Side-chain swaps in a nanobody against a HigB family toxin

The target is a type II toxin-antitoxin system HigB family toxin from Phycisphaerae bacterium.

Target sequence: MNVISRKKLKAFYDATSERRRHAKAFEDWFKLCRKARWQTFQDVKALFGQTDTARDTATRRTATIFDIGGNKYRIVTLIDYLRQTVFITHVMDHAEYDRQKWKKEI

Starting nanobody, numbered sequentially along the chain: EVQLVESGGGLVQPGGSLRLSCAASGVTLKFLLMGWFRQAPGKGREFVATHFNYGTNRRTNYADSVKGRFTISRDNAGNSVYLQMNSLRAEDTAVYYCLFLDLDDDPSAPIKKYWGQGTQVTVSS

Modelled complex:
């Protein structure tokens, strides 16, 4: 899949020394997404079993949310299966994710 | 050429058990993922259980509908994956497909998918 963008991941995990400890987990996620050819969410879930979906109320798009670092972080994405593209909208810790402010921003 | 051979399907009564097997023939590879999908008549293919193996990261994933009833396992020495299915229900009736994913070391190469031909599981009284 085309993944847009690695810069957003790197900006997040380089921001603190705590996050930097998880750099490999973020980069492994990015690498696997780039090599993947997902056709449906079932394909995503088979590879990333902790992945969830959420419907954005503003756009009616479905967000696909990935778990990084054993429930420490979330990557919020929009996946275009036809164009084979993963758009990274937000990268956050699980506390910020749980506040759901990101749902209004996608 | 990698070929996947499935076995262990059949007809069973509700509450019964079956054990599915899948082996990759002709090759010994370290697969990124080995697992099972199923497809009921008139429905899309759904994931059932997968064993993920990437570097030192090993995880087992189950569909919510099978948690506590199905157990995925693998042969650590070979290219085999198993699905122990207990407490079978009518809604488990489907064609079960094994899936193997191979992660090529070439950074530009996509993940390779290998599908089995499927084995029928029928749960009926």
């Amino acid at each position: 899949m085309n993944v847009i963008s690695r810069k957003k991941l790197k900006a997040f995990y380089d921001a603190t020394s705590e996050r930097r400890r998880h750099a490999k987990a973020f980069e492994d996620w990015f690498k696997l997404c780039r090599k993947a050819r997902w056709q449906t969410f079932q394909d995503v879930k088979a590879l990333f079993g902790q992945t969830d979906t959420a419907r954005d109320t503003a756009t009616r798009r479905t967000a696909t949310i990935f778990d990084i670092g054993g429930n420490k972080y979330r990557i919020v994405t929009l996946i275009d299966y036809l164009r084979q593209t993963v758009f990274i909208t937000h990268v956050m810790d699980h506390a910020e994710y749980d506040r759901q402010k990101w749902k209004k921003e996608i | 050429e990698v070929q996947l051979v499935e076995s262990g399907g059949g007809l069973v009564q509700p509450g019964g058990s079956l054990r599915l097997s899948c082996a990759a023939s002709g090759v010994t590879l370290k697969f990124l993922l080995m697992g099972w999908f199923r497809q009921a008549p008139g429905k899309g293919r759904e994931f059932v259980a997968t064993h993920f193996n990437y570097g030192t990261n090993r995880r087992t994933n189950y569909a919510d509908s099978v948690k506590g009833r199905f157990t995925i396992s693998r042969d650590n020495a070979g290219n085999s994956v198993y699905l122990q299915m207990n407490s079978l229900r009518a809604e488990d009736t489907a064609v079960y497909y094994c899936l193997f994913l191979d992660l090529d070391d070439d950074p530009s190469a996509p993940i390779k998918k290998y599908w089995g031909q499927g084995t029928q599981v029928t749960v009926s009284s």

Every structure described here, and every gain or loss in binding, is computed rather than measured.

Design 1. Are p.Leu32Trp, p.Tyr54Asn and p.Arg59Met in the starting nanobody a good idea or a bad idea for binding?

Result: A bad idea; predicted binding drops sharply. Originally, binder Leu32 in CDR1 rests against target Leu32 and Leu47, binder Tyr54 in CDR2 lies against target Asp28 and Leu32, and binder Arg59 has no lasting contact. The variant cannot be placed reliably on the target, and no single swap can be blamed. The starting nanobody remains the incumbent, the best design so far.

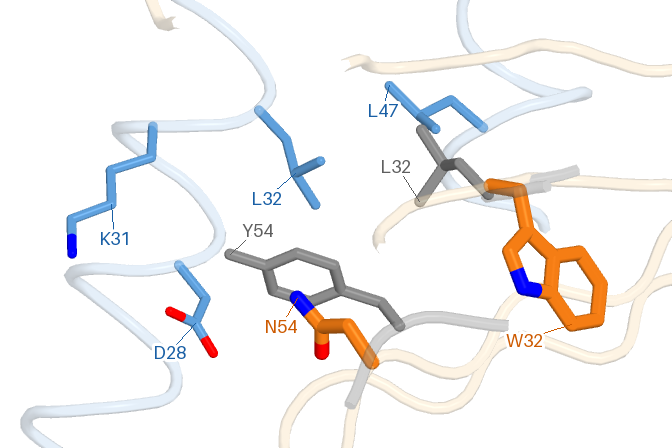
The swaps p.Tyr54Asn and p.Leu32Trp, with old side chains in gray, new ones in orange, and target Asp28, Lys31, Leu32 and Leu47 in blue. Dashes in these pictures mark polar contacts in a single prediction; only those that persist from model to model count as bonds in the text.

Design 2. Compared with the incumbent, does the version with p.Tyr54Gln and p.Arg59Val have improved binding?

Result: No, predicted binding declines steeply, again without a dependable bound structure. Of these two CDR2 residues, only Tyr54 has steady contacts to lose. Removing its flat ring from target Asp28 and Leu32 is therefore the likelier cause, although the swaps are not separated.

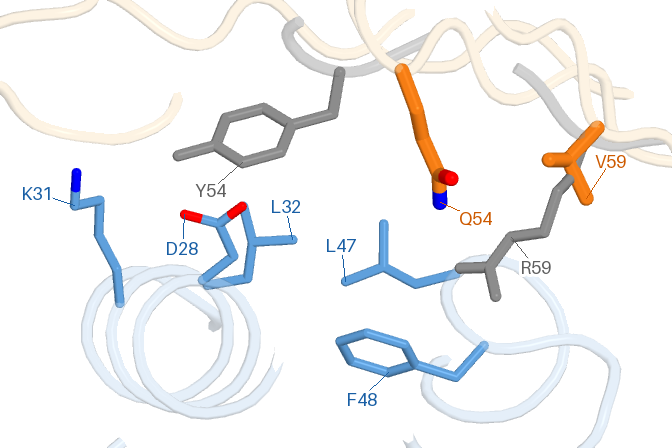
The p.Tyr54Gln and p.Arg59Val variant laid onto the incumbent's pose, with target Asp28, Lys31, Leu32, Leu47 and Phe48.

Design 3. How do p.Leu103Ile, p.Asp104Gly and p.Ala109Val rate as a modification to binding?

Result: Beneficial, by prediction, and this becomes the incumbent. All three swaps lie in CDR3. Binder Leu103 touches target Leu32 and Lys35, whereas Ile103 leaves Leu32, stays against Lys35 and adds a backbone hydrogen bond to it. Binder position 104 only grazes Lys35 either way, and position 109 keeps its backbone hydrogen bond to that lysine. The added bond may explain the gain, but the credit belongs to the set.

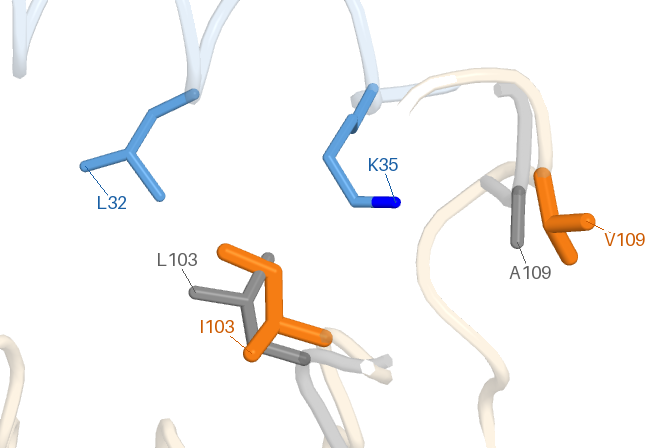
The swaps p.Leu103Ile and p.Ala109Val beside target Leu32 and Lys35.

Design 4. Is p.Phe52Tyr a good idea or a bad idea for binding?

Result: A bad idea; predicted affinity falls a long way. Both rings at this CDR2 position sit against target Leu32 and Leu47, so the contacts alone do not explain the loss. One possibility is that tyrosine's hydroxyl gives up water near two leucine side chains that cannot hydrogen bond with it. Binder Phe52 stays.

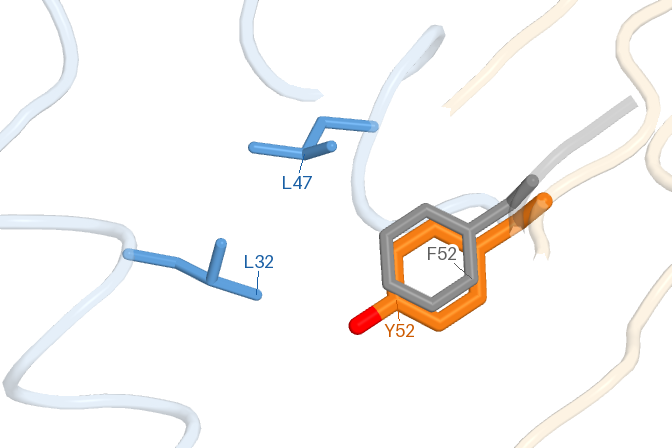
The swap p.Phe52Tyr beside target Leu32 and Leu47.

Design 5. Does the version with p.Phe52Leu, p.Gly55Arg and p.Ile103Phe bind better than the incumbent?

Result: No, modelled binding declines. Binder Leu52 reaches target Leu47 but not target Leu32, which also loses its contact with binder Leu32. Binder Phe103 merely brushes target Lys35, without the backbone hydrogen bond.

There are gains too. Where glycine had no regular partner, binder Arg55 forms a salt bridge with target Asp28, though it also nears the like charge of target Lys31. Binder Thr56 adds hydrogen bonds to Asp28. These polar additions apparently fail to repay the losses, and the incumbent stands.

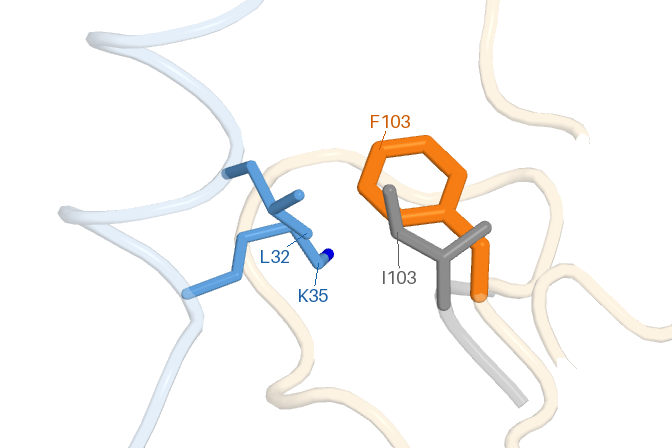
The swap p.Ile103Phe with target Leu32 and Lys35.

Design 6. How does p.Ile111Phe rate as a modification to binding?

Result: Beneficial, according to the prediction, and the swap is carried forward. Binder Ile111 in CDR3 touches target Lys35 and Ala36 and shares a backbone-to-backbone hydrogen bond with Lys35. Phe111 keeps all of this and also reaches target Leu32 and Leu47. Elsewhere, binder Phe47 in the framework settles against target Gln42. The larger ring probably helps by covering more of the target's nonpolar leucine pair while the backbone stays anchored.

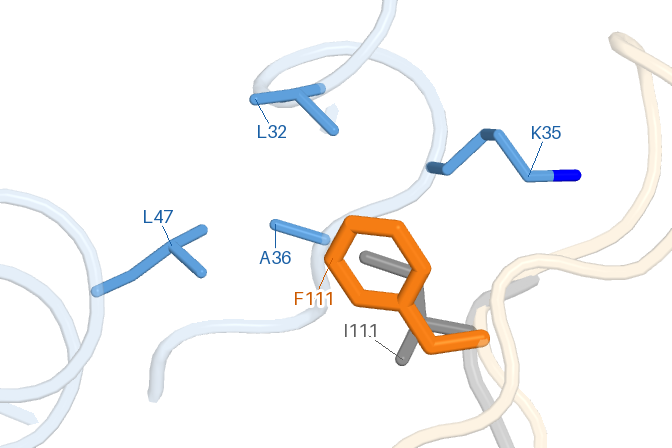
The swap p.Ile111Phe with target Leu32, Lys35, Ala36 and Leu47.

Design 7. Taken together, are p.Gly104Asp, p.Val109Gly and p.Pro110Gly a good idea or a bad idea?

Result: A bad idea; computed binding drops heavily. Binder Asp104 gains a backbone hydrogen bond to target Lys35, but binder positions 103, 109 and 111 all lose theirs. Binder Pro110 rests on target Arg37, which Gly110 only skims, and the two chains' Leu32 residues part. Proline restricts a backbone and glycine frees it, so two adjacent glycines may leave CDR3 too loose to hold its shape. None of the swaps is kept.

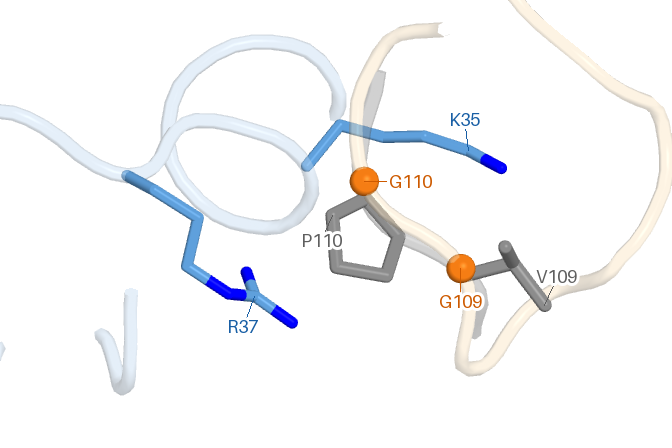
The swaps p.Pro110Gly and p.Val109Gly beside target Lys35 and Arg37.

Design 8. Compared with the incumbent, does the version with p.Asn57Asp and p.Val109Ala have improved binding?

Result: Yes, predicted binding improves, and both swaps enter the incumbent. Binder position 57 in CDR2 has no persistent contact before or after, and the restored Ala109 makes a backbone hydrogen bond to target Lys35 just as valine does. The difference appears in the framework, where binder Arg45 gains a salt bridge with target Asp43. That pairing may contribute, but the local contacts do not reveal which swap matters.

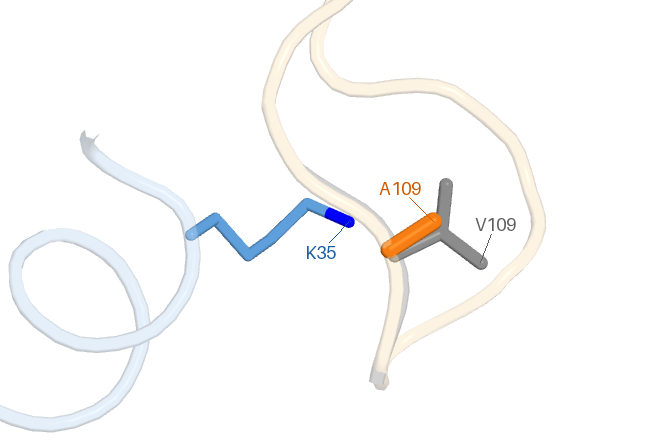
The swap p.Val109Ala beside target Lys35.

Design 9. How do p.Leu32Asn, p.Ser108Asn and p.Phe111Ile rate for binding?

Result: Harmful, by prediction, so the incumbent stays. Binder Asn32 loses the leucine's contact with target Leu32, Ile111 falls short of both target leucines, and position 108 has no stable contact in either form. Binder Ile103 trades its packing against target Lys35 for Leu32, binder Pro110 leaves target Arg37, and the Arg45 salt bridge disappears. Reduced nonpolar contact is a plausible cause, though its share is uncertain.

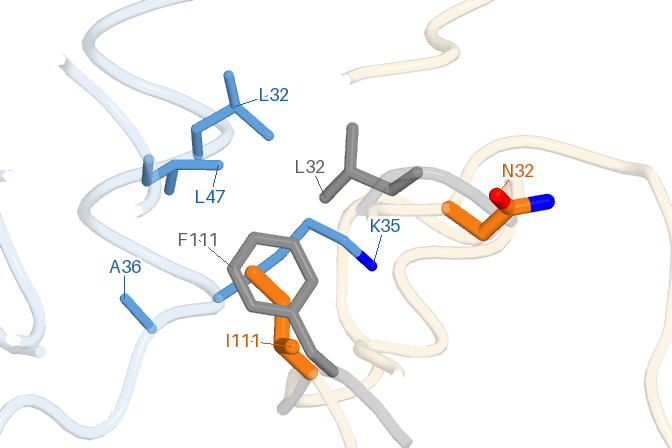
The swaps p.Phe111Ile and p.Leu32Asn with target Leu32, Lys35, Ala36 and Leu47.

Design 10. Is pairing p.Leu33Val with p.Phe111Ile a good idea or a bad idea?

Result: A bad idea; expected affinity falls sharply. Binder Val33 in CDR1 still touches target Leu47, but Ile111 retains only its packing against target Lys35, without the backbone hydrogen bond. The nanobody shifts on the target, losing the Arg45 salt bridge and the packing of its Phe47 and Thr50 against target Gln42 and Ala46, respectively. Shrinking two side chains that meet at Leu47 may unseat it. Both swaps are dropped.

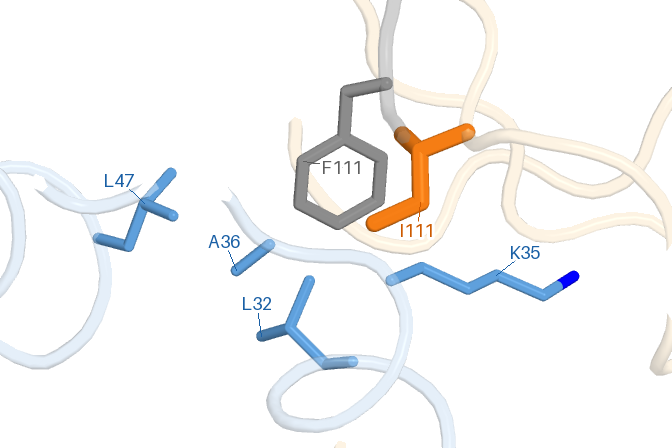
The swap p.Phe111Ile beside target Leu32, Lys35, Ala36 and Leu47.

Design 11. Does p.Phe111Ile alone improve binding over the incumbent?

Result: No, predicted binding declines greatly. Binder Ile111 keeps the backbone hydrogen bond and the contacts with target Lys35 and Ala36, but gives up target Leu32 and Leu47. The salt bridge to target Asp43 also goes. This single swap reverses that of design 6 and supports the inference that the ring's reach to the leucines matters. Phe111 is retained.

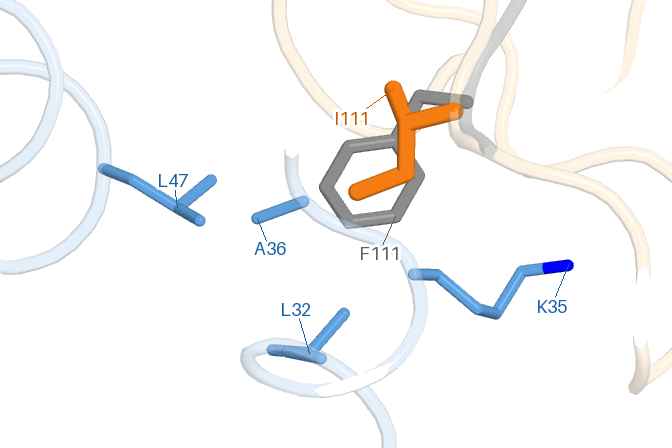
The lone swap p.Phe111Ile with target Leu32, Lys35, Ala36 and Leu47.

Design 12. How do p.Phe52Trp, p.Ile103Tyr and p.Phe111Tyr rate as a modification?

Result: Very harmful, in the model, and the incumbent is unchanged. Binder Trp52 still meets both target leucines, and Tyr103 keeps its hold on target Lys35 while adding target Leu32. Binder Tyr111 stays with target Lys35 and Ala36 but loses both leucines, and binder Phe47 no longer leans against target Gln42. A hydroxyl at position 111 may suit the nonpolar patch poorly, or three enlarged side chains may crowd one another.

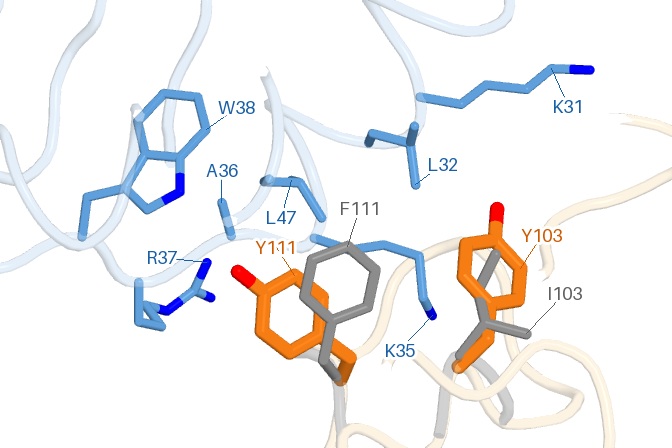
The swaps p.Phe111Tyr and p.Ile103Tyr among target residues including Leu32, Lys35, Ala36 and Leu47.

Design 13. Are p.Phe52Leu, p.Ile103Leu and p.Phe111Ile a good idea or a bad idea for binding?

Result: A bad idea; predicted binding drops steeply. Binder Leu103 preserves the contacts with target Lys35. However, binder Leu52 loses target Leu32 and hardly reaches Leu47, while Ile111 loses both leucines and target Ala36. The Arg45 salt bridge is also absent. The replacements are all hydrophobic, which suggests that size and shape matter as well. The incumbent keeps both rings.

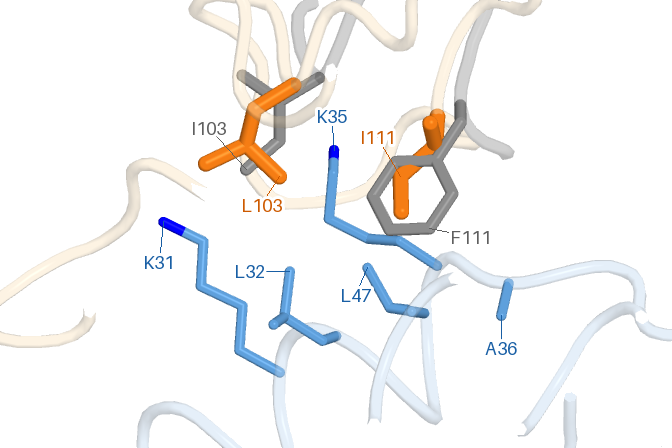
The swaps p.Phe111Ile and p.Ile103Leu with target Lys31, Leu32, Lys35, Ala36 and Leu47.

Design 14. Does the version with p.Ser108Asn and p.Phe111Ile bind better than the incumbent?

Result: No, computed binding is far weaker, and neither swap is kept. Binder Asn108 in CDR3 gains only a glancing contact with target Lys35. Binder Ile111 holds on to that lysine but loses target Leu32, Ala36 and Leu47, and the Arg45 salt bridge breaks again. Given design 11, removing the ring is probably enough to explain the loss.

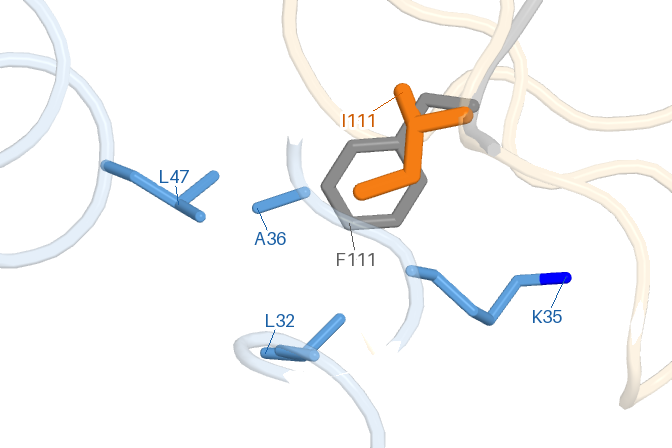
The swap p.Phe111Ile shown with target Leu32, Lys35, Ala36 and Leu47.

Design 15. How does p.Leu33Arg rate as a modification to binding?

Result: Very harmful, by prediction. Binder Leu33 lies against target Leu47, and with arginine there no trustworthy bound arrangement emerges. A long, charged side chain is presumably costly to bury against a leucine, although there are no reliable new contacts to confirm this. Leu33 stays.

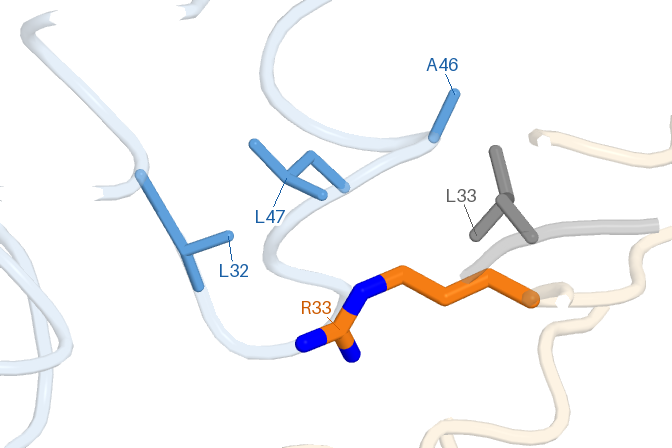
The swap p.Leu33Arg with target Leu32, Ala46 and Leu47.

Design 16. Is p.Tyr54Glu a good idea or a bad idea for binding?

Result: A bad idea; predicted affinity falls sharply, and the nanobody has no convincing placement. Glutamate removes the ring that lies against target Asp28 and Leu32, and its charge may repel the aspartate. Designs carrying neutral asparagine or glutamine here also fare very poorly, albeit with other swaps, so loss of the ring is the simpler shared explanation. Tyr54 stays.

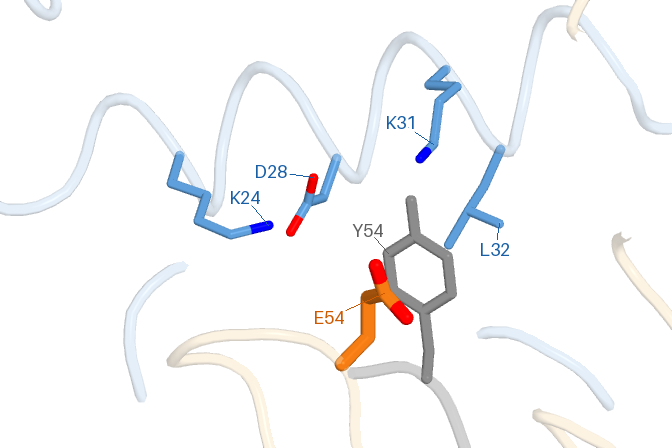
The swap p.Tyr54Glu with target Lys24, Asp28, Lys31 and Leu32.

The best design overall is design 8, which differs from the start by p.Asn57Asp, p.Leu103Ile, p.Asp104Gly and p.Ile111Phe. It is predicted to bind far better than the starting nanobody, with moderate confidence in the modelled interface.

Final sequence: EVQLVESGGGLVQPGGSLRLSCAASGVTLKFLLMGWFRQAPGKGREFVATHFNYGTDRRTNYADSVKGRFTISRDNAGNSVYLQMNSLRAEDTAVYYCLFLDIGDDPSAPFKKYWGQGTQVTVSS

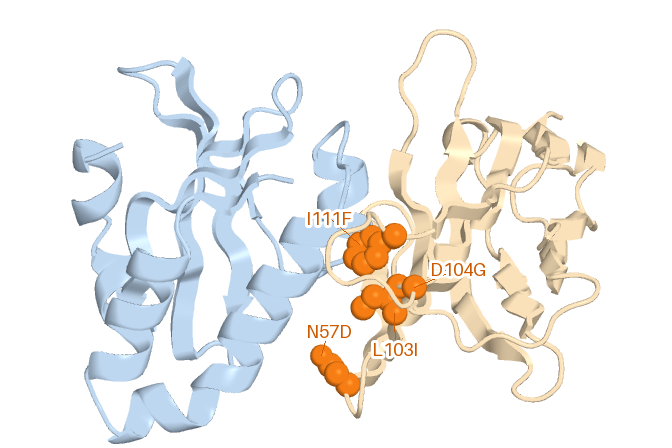
The whole final complex, with the target in pale blue, the binder in pale orange and the side chains that differ from the start as orange spheres.

The predictions favor a binder that covers target Leu32 and Leu47 with well-fitted nonpolar side chains: phenylalanine at binder positions 52 and 111, supported by leucine at 32 and 33. They also favor tyrosine at binder position 54, against target Asp28 and Leu32.

In CDR3, they favor a loop that holds target Lys35 through backbone hydrogen bonds from Ile103, Asp106, Ala109 and Phe111, with Pro110 against target Arg37. Binder Phe37, Phe47, Thr50 and Asn61 gather around target Ala46, and binder Arg45 pairs with target Asp43, although no swap tests those five positions directly.

The predictions disfavor tyrosine at binder position 52, isoleucine at 111, arginine at 33 and glutamate at 54. With less certainty, because the swaps come in groups, they also argue against glycines at 109 and 110, enlarging several side chains around the leucine patch at once, and giving up contact with that patch for polar bonds at its edge.